# Reading the interface of a minibinder against an LPS-assembly lipoprotein

A helical threonine is the landmark of this site on an LPS-assembly lipoprotein from unclassified Hyphomicrobiales: both helices of the starting minibinder meet it. All structures here are computed models of the two proteins together, and every outcome is a prediction drawn from them.

Target sequence: MWSFDRLCRGRFRPALASALALALSGCIHPMYGSNGVNTQLAQIEVTPIPDRVGHYLAEELKFETNGSGTDPAPRYRLNITTQESLGGLITNLHSLTSDAASLTVTANYSLVEIETGKEVTKGSLSSTASYDRSQQRFANVRAARDAEIRAATVLADQLRTRIGISLLNQK

Starting binder: DLLEFMMETYRRMQRMMRRIMQKMREMMQSGGPSPADMRELREMMRQFMEMIRDFMELMMMSMAQ

Predicted complex (target, then binder):
């Protein structure tokens, strides 16, 4: 007799889809609040990340600041460190002869308001991408680079969402 | 604006869903999943669930205005 609670909770998924559809169709006069979250996101300065995968991540994060092409003065500084680990490589190279490798990128981040030095948020995100391995060493390097880009792309998407939510919850 | 940020978040979720679908399709074409492929898919599903949770939080903020 507990099925009604599951059905009620299951209804949130169709309601979620409906809300998304309405939001897409209703873009009329959205945006010019003085404290809009997208304006705040555009005010974030991403510090350089020295690693190769960190470079991919920083480039993805700099994309789509605003449509006007104007870079506003930074109000926030986003500090990111990245770490990359390769899983499955040793155990899978011989058991499957052309096995896939698993690459995990971890981004530790801290968002600080420049004028106050106050830490708005911090956290850690990770993304995993697999790639096929072959006997050709050059092909493996290219596949690993592609996996790094794919992982960085996912991390950038997650990071934008998490930081935006943190800015919305700020006070 | 919150509404535009919600739409952008929805697009990120769509991209993640497409990545998951593409990964599943690739695993079927390559003659079966490897342990690395299964790990990636599991992580992508976890990340997608977190994106849904984040989007639900945004919806709740929108309703509370």

Each trial alters the incumbent, the best design so far, and its substitutions carry forward only if it ranks better. The binder has 65 residues, so higher numbers always belong to the target; lower-numbered target residues are labelled as such.

## Trial 1

Q: On binder helix 2, Glu43 rests against target Thr128, while Asp54 meets Thr161 and Ile165 and forms a salt bridge with Arg162. How does Glu43Leu + Asp54Thr fare?

A: It ranks far worse. The binder shifts, Leu43 touches Thr128 and Ala129, and Thr54 keeps only Thr161. Losing the charge pair with Arg162 is a plausible cause, though either substitution could be responsible.

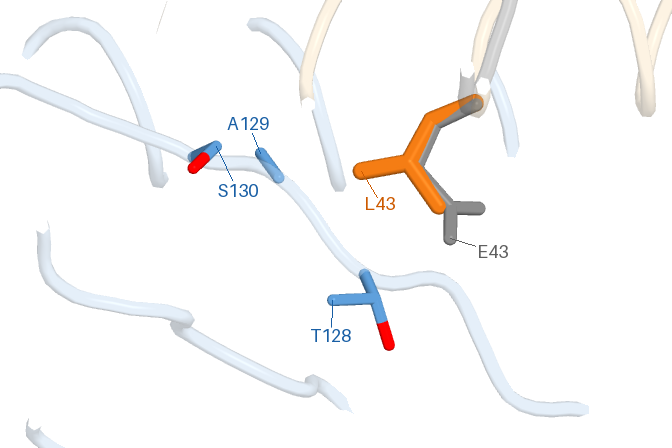
Glu43Leu, old side chain gray and new orange, beside target Thr128, Ala129 and Ser130 in blue. Throughout, dashed lines are the polar contacts of just the one model drawn; the text goes by what most predictions agree on, which may be fewer bonds.

## Trial 2

Q: On helix 1, Arg12 lies against Asp157 and Arg160 and hydrogen-bonds to Thr161, while Lys23 bonds to Ser130. On helix 2, Gln47 bonds to Gln158 and the Ser126 backbone. What follows Arg12Trp + Lys23Ser + Gln47Leu?

A: The design ranks much worse. Trp12 retains only Asp157, Ser23 has no stable partner, and Leu47 merely grazes its neighbors. The loss of hydrogen bonds from both helices probably matters.

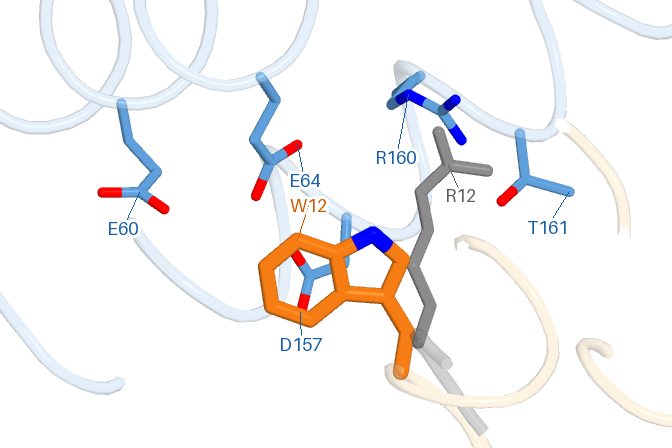
Arg12Trp near target Asp157, Arg160 and Thr161.

## Trial 3

Q: Thr9 on helix 1 just reaches Thr161, and Ser62 on helix 2 has no lasting contact. Where does Thr9Gln + Ser62Tyr rank?

A: Better, making it the incumbent. Gln9 hydrogen-bonds to Thr161, and in the shifted pose binder Arg39 bonds to Ser102. Tyr62 remains unengaged, so glutamine's longer reach is the likelier explanation, although it is not tested alone.

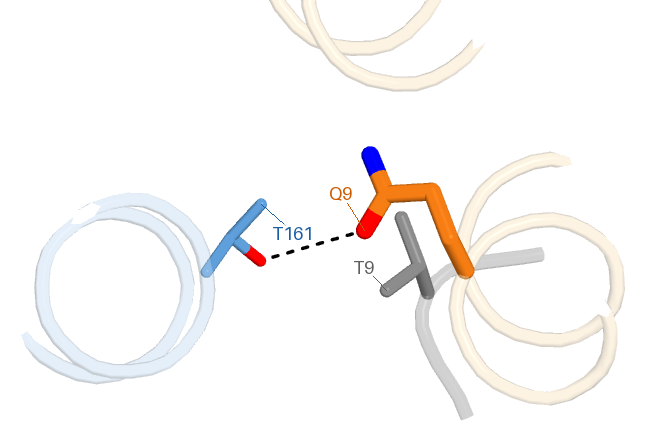
Thr9Gln beside target Thr161.

## Trial 4

Q: Midway along helix 2, Glu43 touches Thr128 and Gln47 now leans on Val154. What does Glu43Ser + Gln47Asn do?

A: This pair ranks better and is kept. The binder repositions, with Ser43 hydrogen-bonding to the Thr128 backbone, and Asn47 to Gln158 and the Ser126 backbone. Short polar side chains seem to suit this strand, perhaps because they meet its backbone at close range.

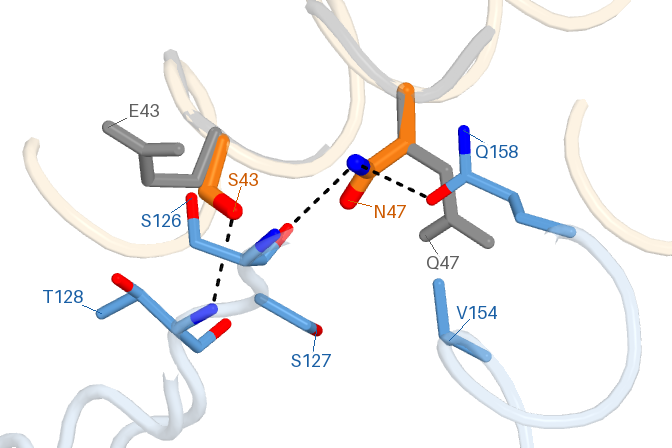
Glu43Ser + Gln47Asn with target Ser126, Thr128, Val154 and Gln158.

## Trial 5

Q: Asp1, at the binder's tip, brushes target Val37, and Glu8 on helix 1 pairs with Arg160. How does Asp1Tyr + Glu8Gln compare?

A: It ranks worse than the incumbent. Neither new residue holds a contact. Removing the Arg160 salt bridge without gaining another partner may be the cost, but Tyr1 could also contribute.

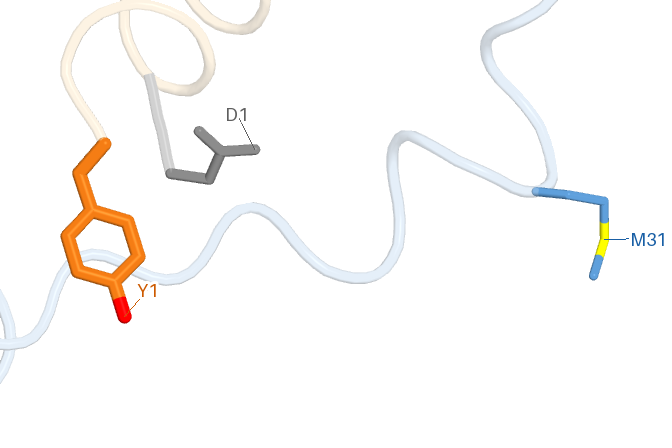
Asp1Tyr near target Met31.

## Trial 6

Q: On helix 1, Met7 is unengaged and Arg19 skims Val154. Glu40 on helix 2 hydrogen-bonds to Ser130 and pairs with Arg150. What comes of Met7Ile + Arg19Val + Glu40Arg?

A: A far worse rank. Ile7 and Val19 find no partner, while Arg40 sits against the likewise positive Arg150 and the pose moves. Turning attraction into repulsion is the likely problem.

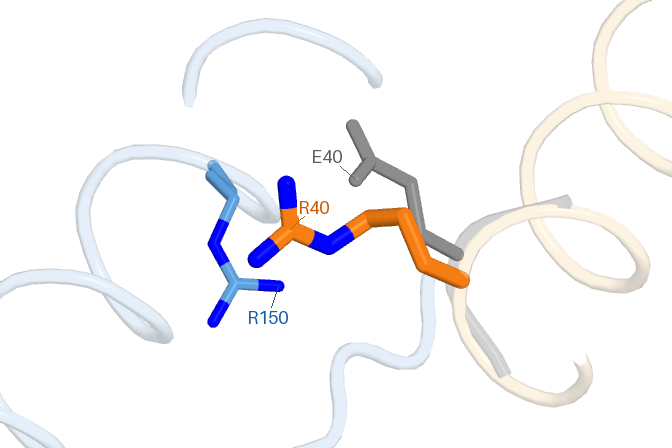
Glu40Arg beside target Arg150.

## Trial 7

Q: Binder Glu8 pairs with Arg160; on helix 2, Arg53 lies near Arg162 and Leu58 touches Ile165. How is Glu8Ile + Arg53Gln + Leu58Trp received?

A: The variant ranks much worse. Ile8 meets target Asn38, Gln53 has no partner, and Trp58 spans Ile165 and Leu168 while bonding to Asn169. Binder Phe5 and Asp54 both lose Thr161, suggesting that tryptophan's bulk may disturb the central fit.

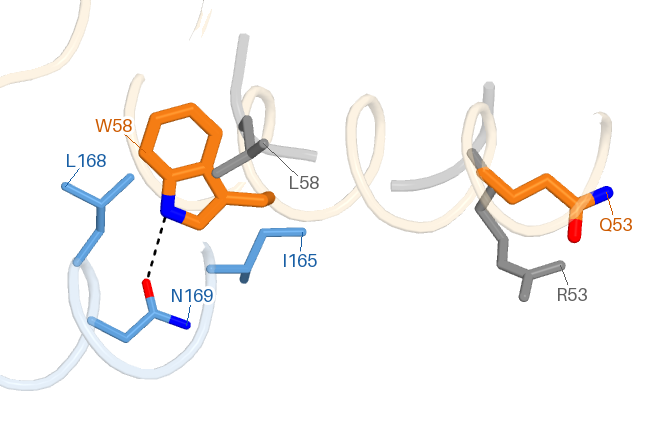
Arg53Gln + Leu58Trp with target Ile165, Leu168 and Asn169.

## Trial 8

Q: Binder Arg19 lightly touches Val154, and Arg46 on helix 2 hydrogen-bonds to Ser126. What is the effect of Arg19His + Arg46Lys?

A: The rank is about the same, so the incumbent stays. In a shifted pose, His19 loses contact and Lys46 only brushes Ser126. Neither arginine appears essential in this setting.

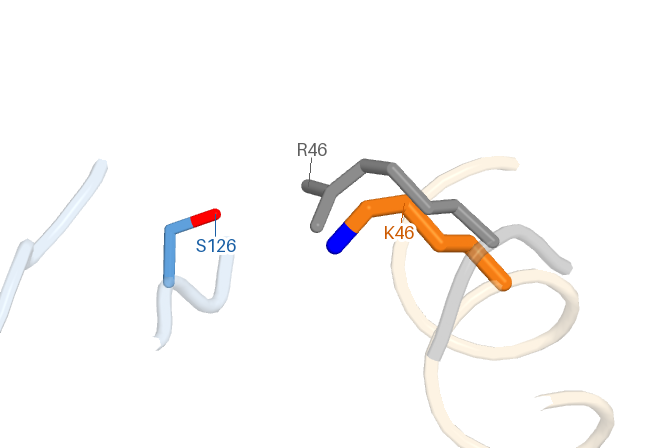
Arg46Lys beside target Ser126.

## Trial 9

Q: Tyr10 on helix 1 rests on target Leu20, and Met49 on helix 2 on target Phe12. Where does Tyr10Asn + Met49Leu land?

A: Roughly level with the incumbent, which is retained. Both contacts disappear, so these hydrophobic encounters with the target's N-terminal stretch probably contribute little.

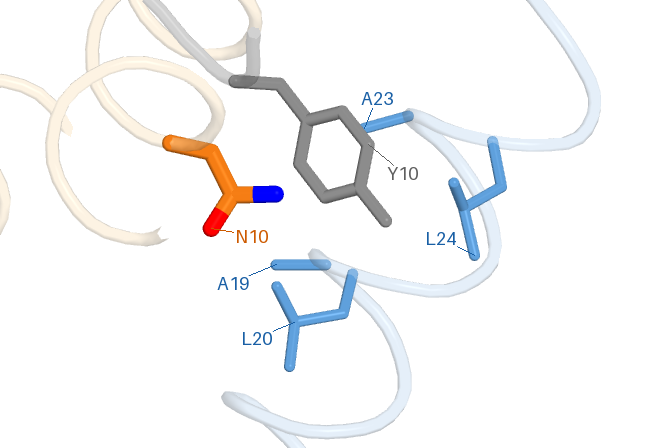
Tyr10Asn near target Ala19, Leu20, Ala23 and Leu24.

## Trial 10

Q: Glu4 on helix 1 grazes target Met31 and Asn38. Early in helix 2, Ala36 nestles against Ala100, Ala101 and Ser102, and Asp37 bonds to Ser130. How does Glu4Leu + Ala36Thr + Asp37Gln do?

A: It ranks worse. Thr36 keeps alanine's neighbors, but Leu4 and Gln37 hold nothing steadily. Ser130 loses its hydrogen bonds to binder positions 37 and 23, which may explain the decline.

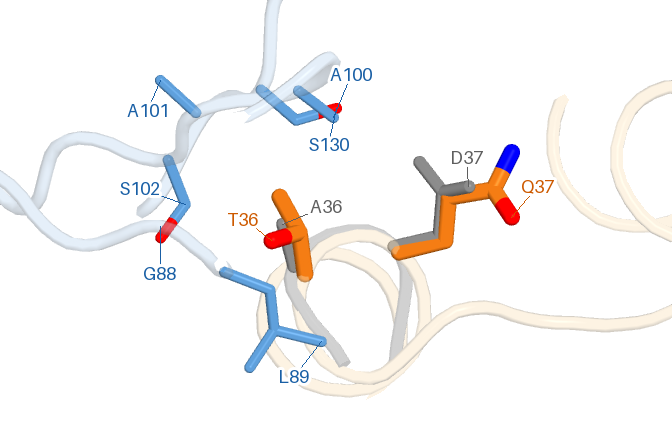
Ala36Thr + Asp37Gln with target Ala100, Ala101, Ser102 and Ser130.

## Trial 11

Q: Along helix 2, Ser43 hydrogen-bonds to the Thr128 backbone and Glu50 to Gln158. What happens with Ser43Met + Glu50Gln?

A: The result ranks far worse. Met43 lies over Ser127 and Thr128 without the backbone bond, and Gln50 only skims Arg162. Binder Asn47 also loses its bond to Ser126, so the polar network along the strand seems to unravel.

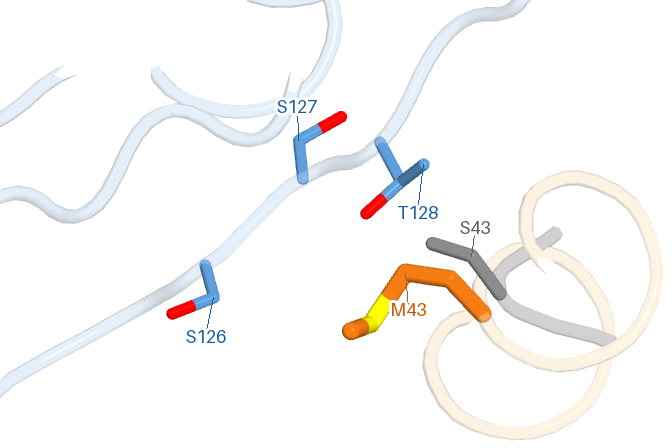
Ser43Met against target Ser126, Ser127 and Thr128.

## Trial 12

Q: Binder Glu8 pairs with Arg160, Glu40 engages Ala129, Ser130 and Arg150, and Arg53 sits near the like-charged Arg162. How does Glu8Gln + Glu40Thr + Arg53Glu rank?

A: Better, and all three carry forward. Gln8 hydrogen-bonds to target Asn38, Thr40 fits against Thr128, Ala129 and Ser130, and binder Arg19 gains a salt bridge with Asp157. Glu53 has no stable contact but may help by removing repulsion. Glu8Gln also appears in the lower-ranked trial 5, a warning against judging one substitution by its group's result.

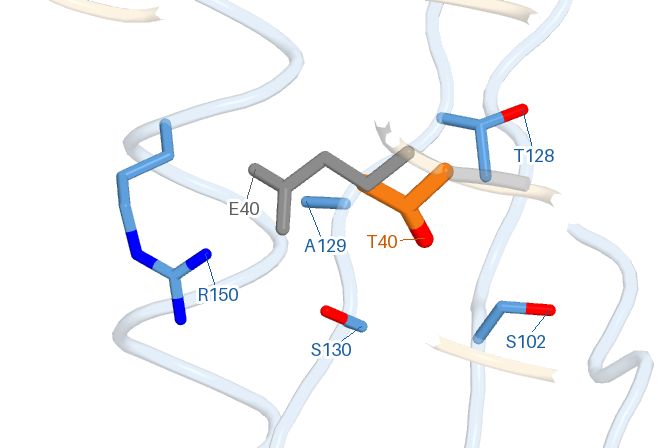
Glu40Thr with target Thr128, Ala129, Ser130 and Arg150.

## Trial 13

Q: Leu3 and Met7 on helix 1 and Pro35 on helix 2 have no regular target partners. What does Leu3Tyr + Met7Val + Pro35Val bring?

A: Essentially no change in rank, and it is not adopted. The replacements are equally unengaged, consistent with tolerant positions outside the interface.

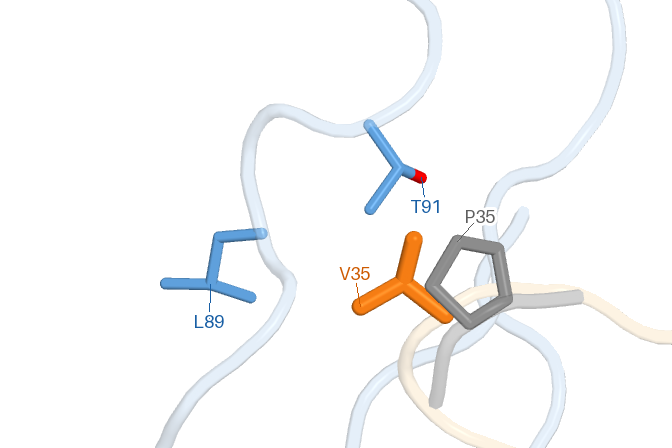
Pro35Val near target Leu89 and Thr91.

## Trial 14

Q: Binder Ser43 bonds to both backbone and side chain of Thr128, and Asn47 to Gln158 and the Ser126 backbone. How does Ser43His + Asn47Ile fare?

A: It ranks far worse. His43 still touches Thr128, and Ile47 meets Ser127 and Val154, but the hydrogen bonds vanish. Surface contact alone apparently cannot replace them.

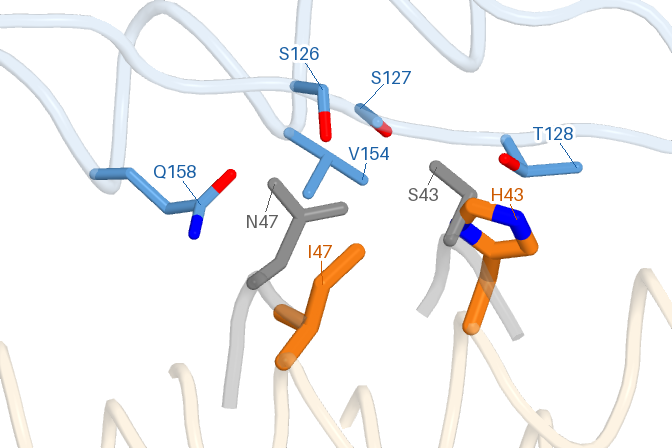
Ser43His + Asn47Ile with target Ser126, Ser127, Thr128, Val154 and Gln158.

## Trial 15

Q: Binder Arg12 touches Asp157 and bonds to Thr161, Pro35 is free, and Thr40 lies along Thr128 to Ser130. What follows Arg12Met + Pro35Glu + Thr40Glu?

A: The two designs rank about equally, leaving the incumbent in place. Met12 keeps only Asp157, and Glu35 makes no contact. Glu40 recovers its bonds to Ser130 and Arg150, while binder Arg19 loses its salt bridge. Gains and losses may cancel.

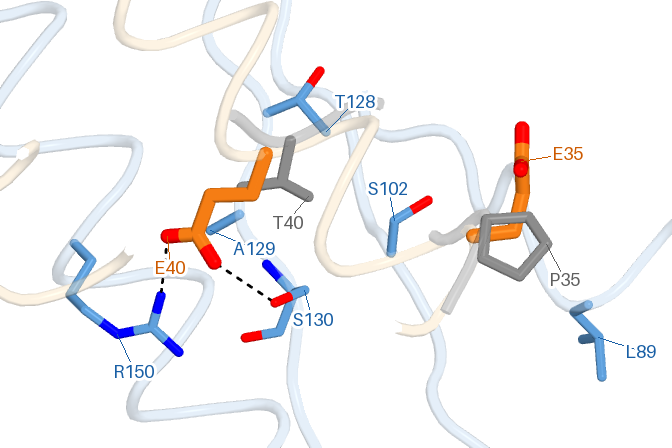
Pro35Glu + Thr40Glu with target Leu89, Ala129, Ser130 and Arg150.

## Trial 16

Q: Binder Ala36 sits against Ala100 and Ala101, while Asp54 touches Thr161 and Ile165 and pairs with Arg162. Where does Ala36Trp + Asp54Tyr rank?

A: Far worse. The binder cannot be placed reliably, so its new contacts are unknown. Large rings might crowd both spots, and tyrosine lacks the charge to pair with Arg162.

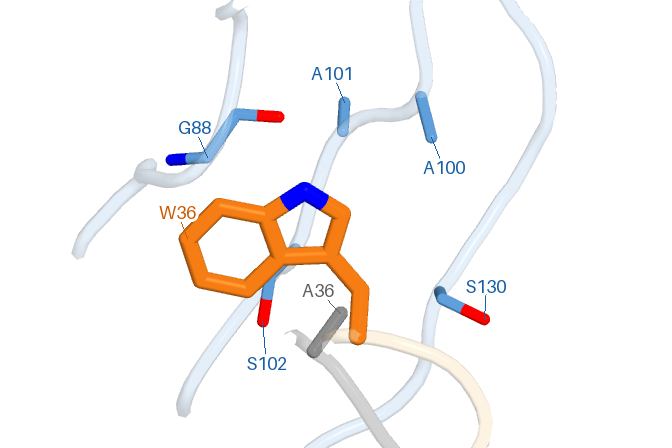
Ala36Trp near target Ala100, Ala101 and Ser102.

## Trial 17

Q: Met16 on helix 1 leans on Val154, and Met51 on helix 2 on Gln158. What results from Met16Trp + Met51Lys?

A: This design ranks much worse, even though Trp16 keeps Val154 and Lys51 gains a salt bridge with Asp157. Binder Arg12 loses its Thr161 bond, and Phe5 loses target Leu41. Added bulk and charge may upset the neighboring fit.

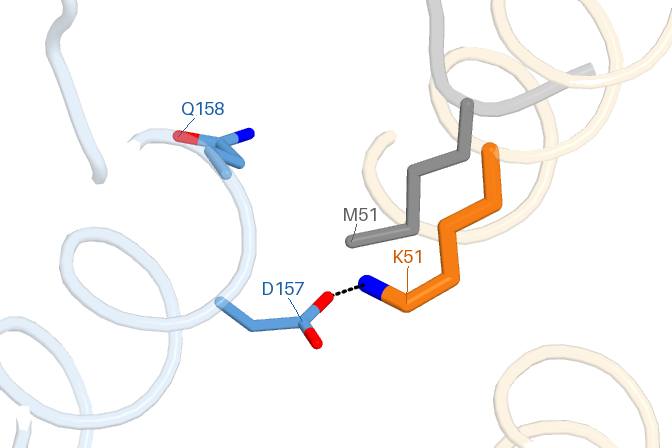
Met51Lys beside target Asp157 and Gln158.

## Trial 18

Q: Phe5 on helix 1 sits among target Val37, Leu41, Thr161, Gly164 and Leu168, and binder Leu58 touches Ile165. How does Phe5Arg + Leu58Glu compare?

A: It ranks far worse, and no dependable arrangement of the complex emerges. Contacts therefore offer no explanation, but burying charges against this largely hydrophobic surface would be expected to weaken binding.

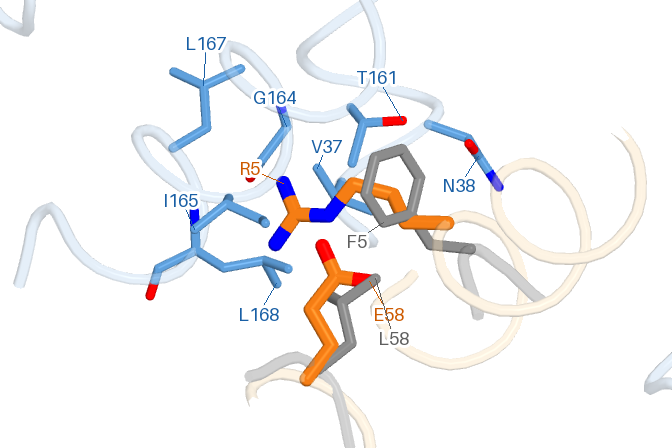
Phe5Arg + Leu58Glu, laid onto the earlier pose, with target Val37, Thr161, Gly164, Ile165 and Leu168.

## Trial 19

Q: Binder Arg19 touches Val154 and pairs with Asp157, and Glu50 hydrogen-bonds to Gln158. What does Arg19Gln + Glu50Asp do?

A: The pair ranks much worse. Gln19 has no partner, Asp50 only grazes Gln158 and Arg162, and binder Met51 loses Gln158. Since Arg19's contacts are lost without a drop in trials 8 and 15, aspartate's shorter reach is the stronger suspect.

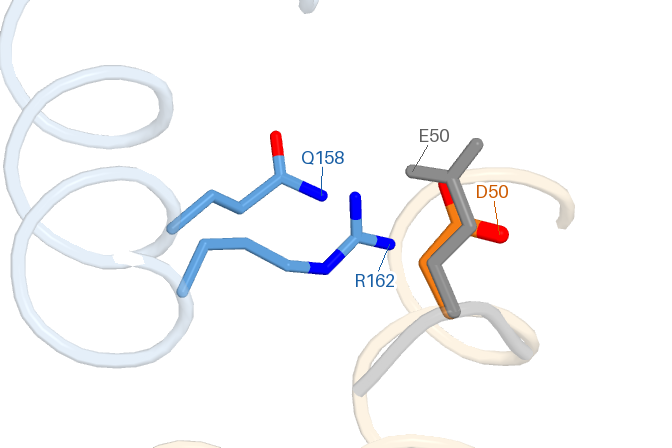
Glu50Asp near target Gln158 and Arg162.

## What this target wants from a binder

The best design comes from trial 12 and carries Glu8Gln + Thr9Gln + Glu40Thr + Glu43Ser + Gln47Asn + Arg53Glu + Ser62Tyr. It ranks far better than the start, with a confidently predicted interface.

Final binder: DLLEFMMQQYRRMQRMMRRIMQKMREMMQSGGPSPADMRTLRSMMRNFMEMIEDFMELMMMYMAQ

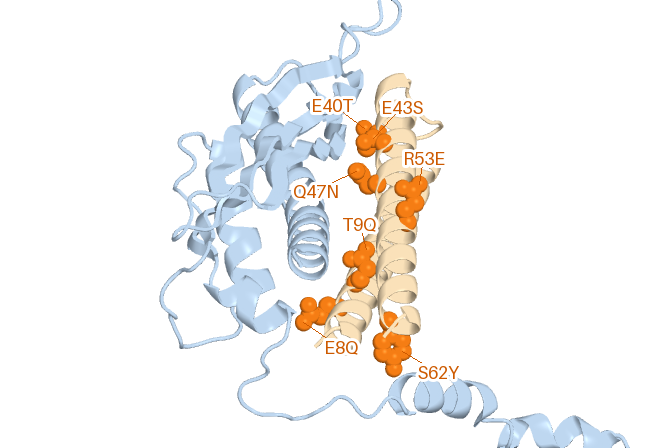
The final complex, target pale blue and binder pale orange, with side chains that differ from the start as orange spheres.

The predictions favor a hydrophobic anchor beside a closely fitted polar network, though every preference is inferred from grouped substitutions. Binder Phe5 and Leu58, flanked by Leu2 and Met61, cover the patch around target Ile165 and Leu168. Gln9 reaches Thr161, acidic Asp54 complements Arg162, and flexible Met16 and Met51 cover Val154 and Gln158.

Along the target strand, the models prefer short hydrogen-bonding residues, Ser43 and Asn47, with Glu50 long enough to reach Gln158. Small Ala36 and the Ser130 bonds from Lys23 and Asp37 complete that end, and position 40 accepts threonine or glutamate.

The predictions disfavor positive charge facing Arg150, charges at binder positions 5, 51 and 58, large rings at 16, 36, 54 and 58, and hydrophobic replacements at 43 and 47.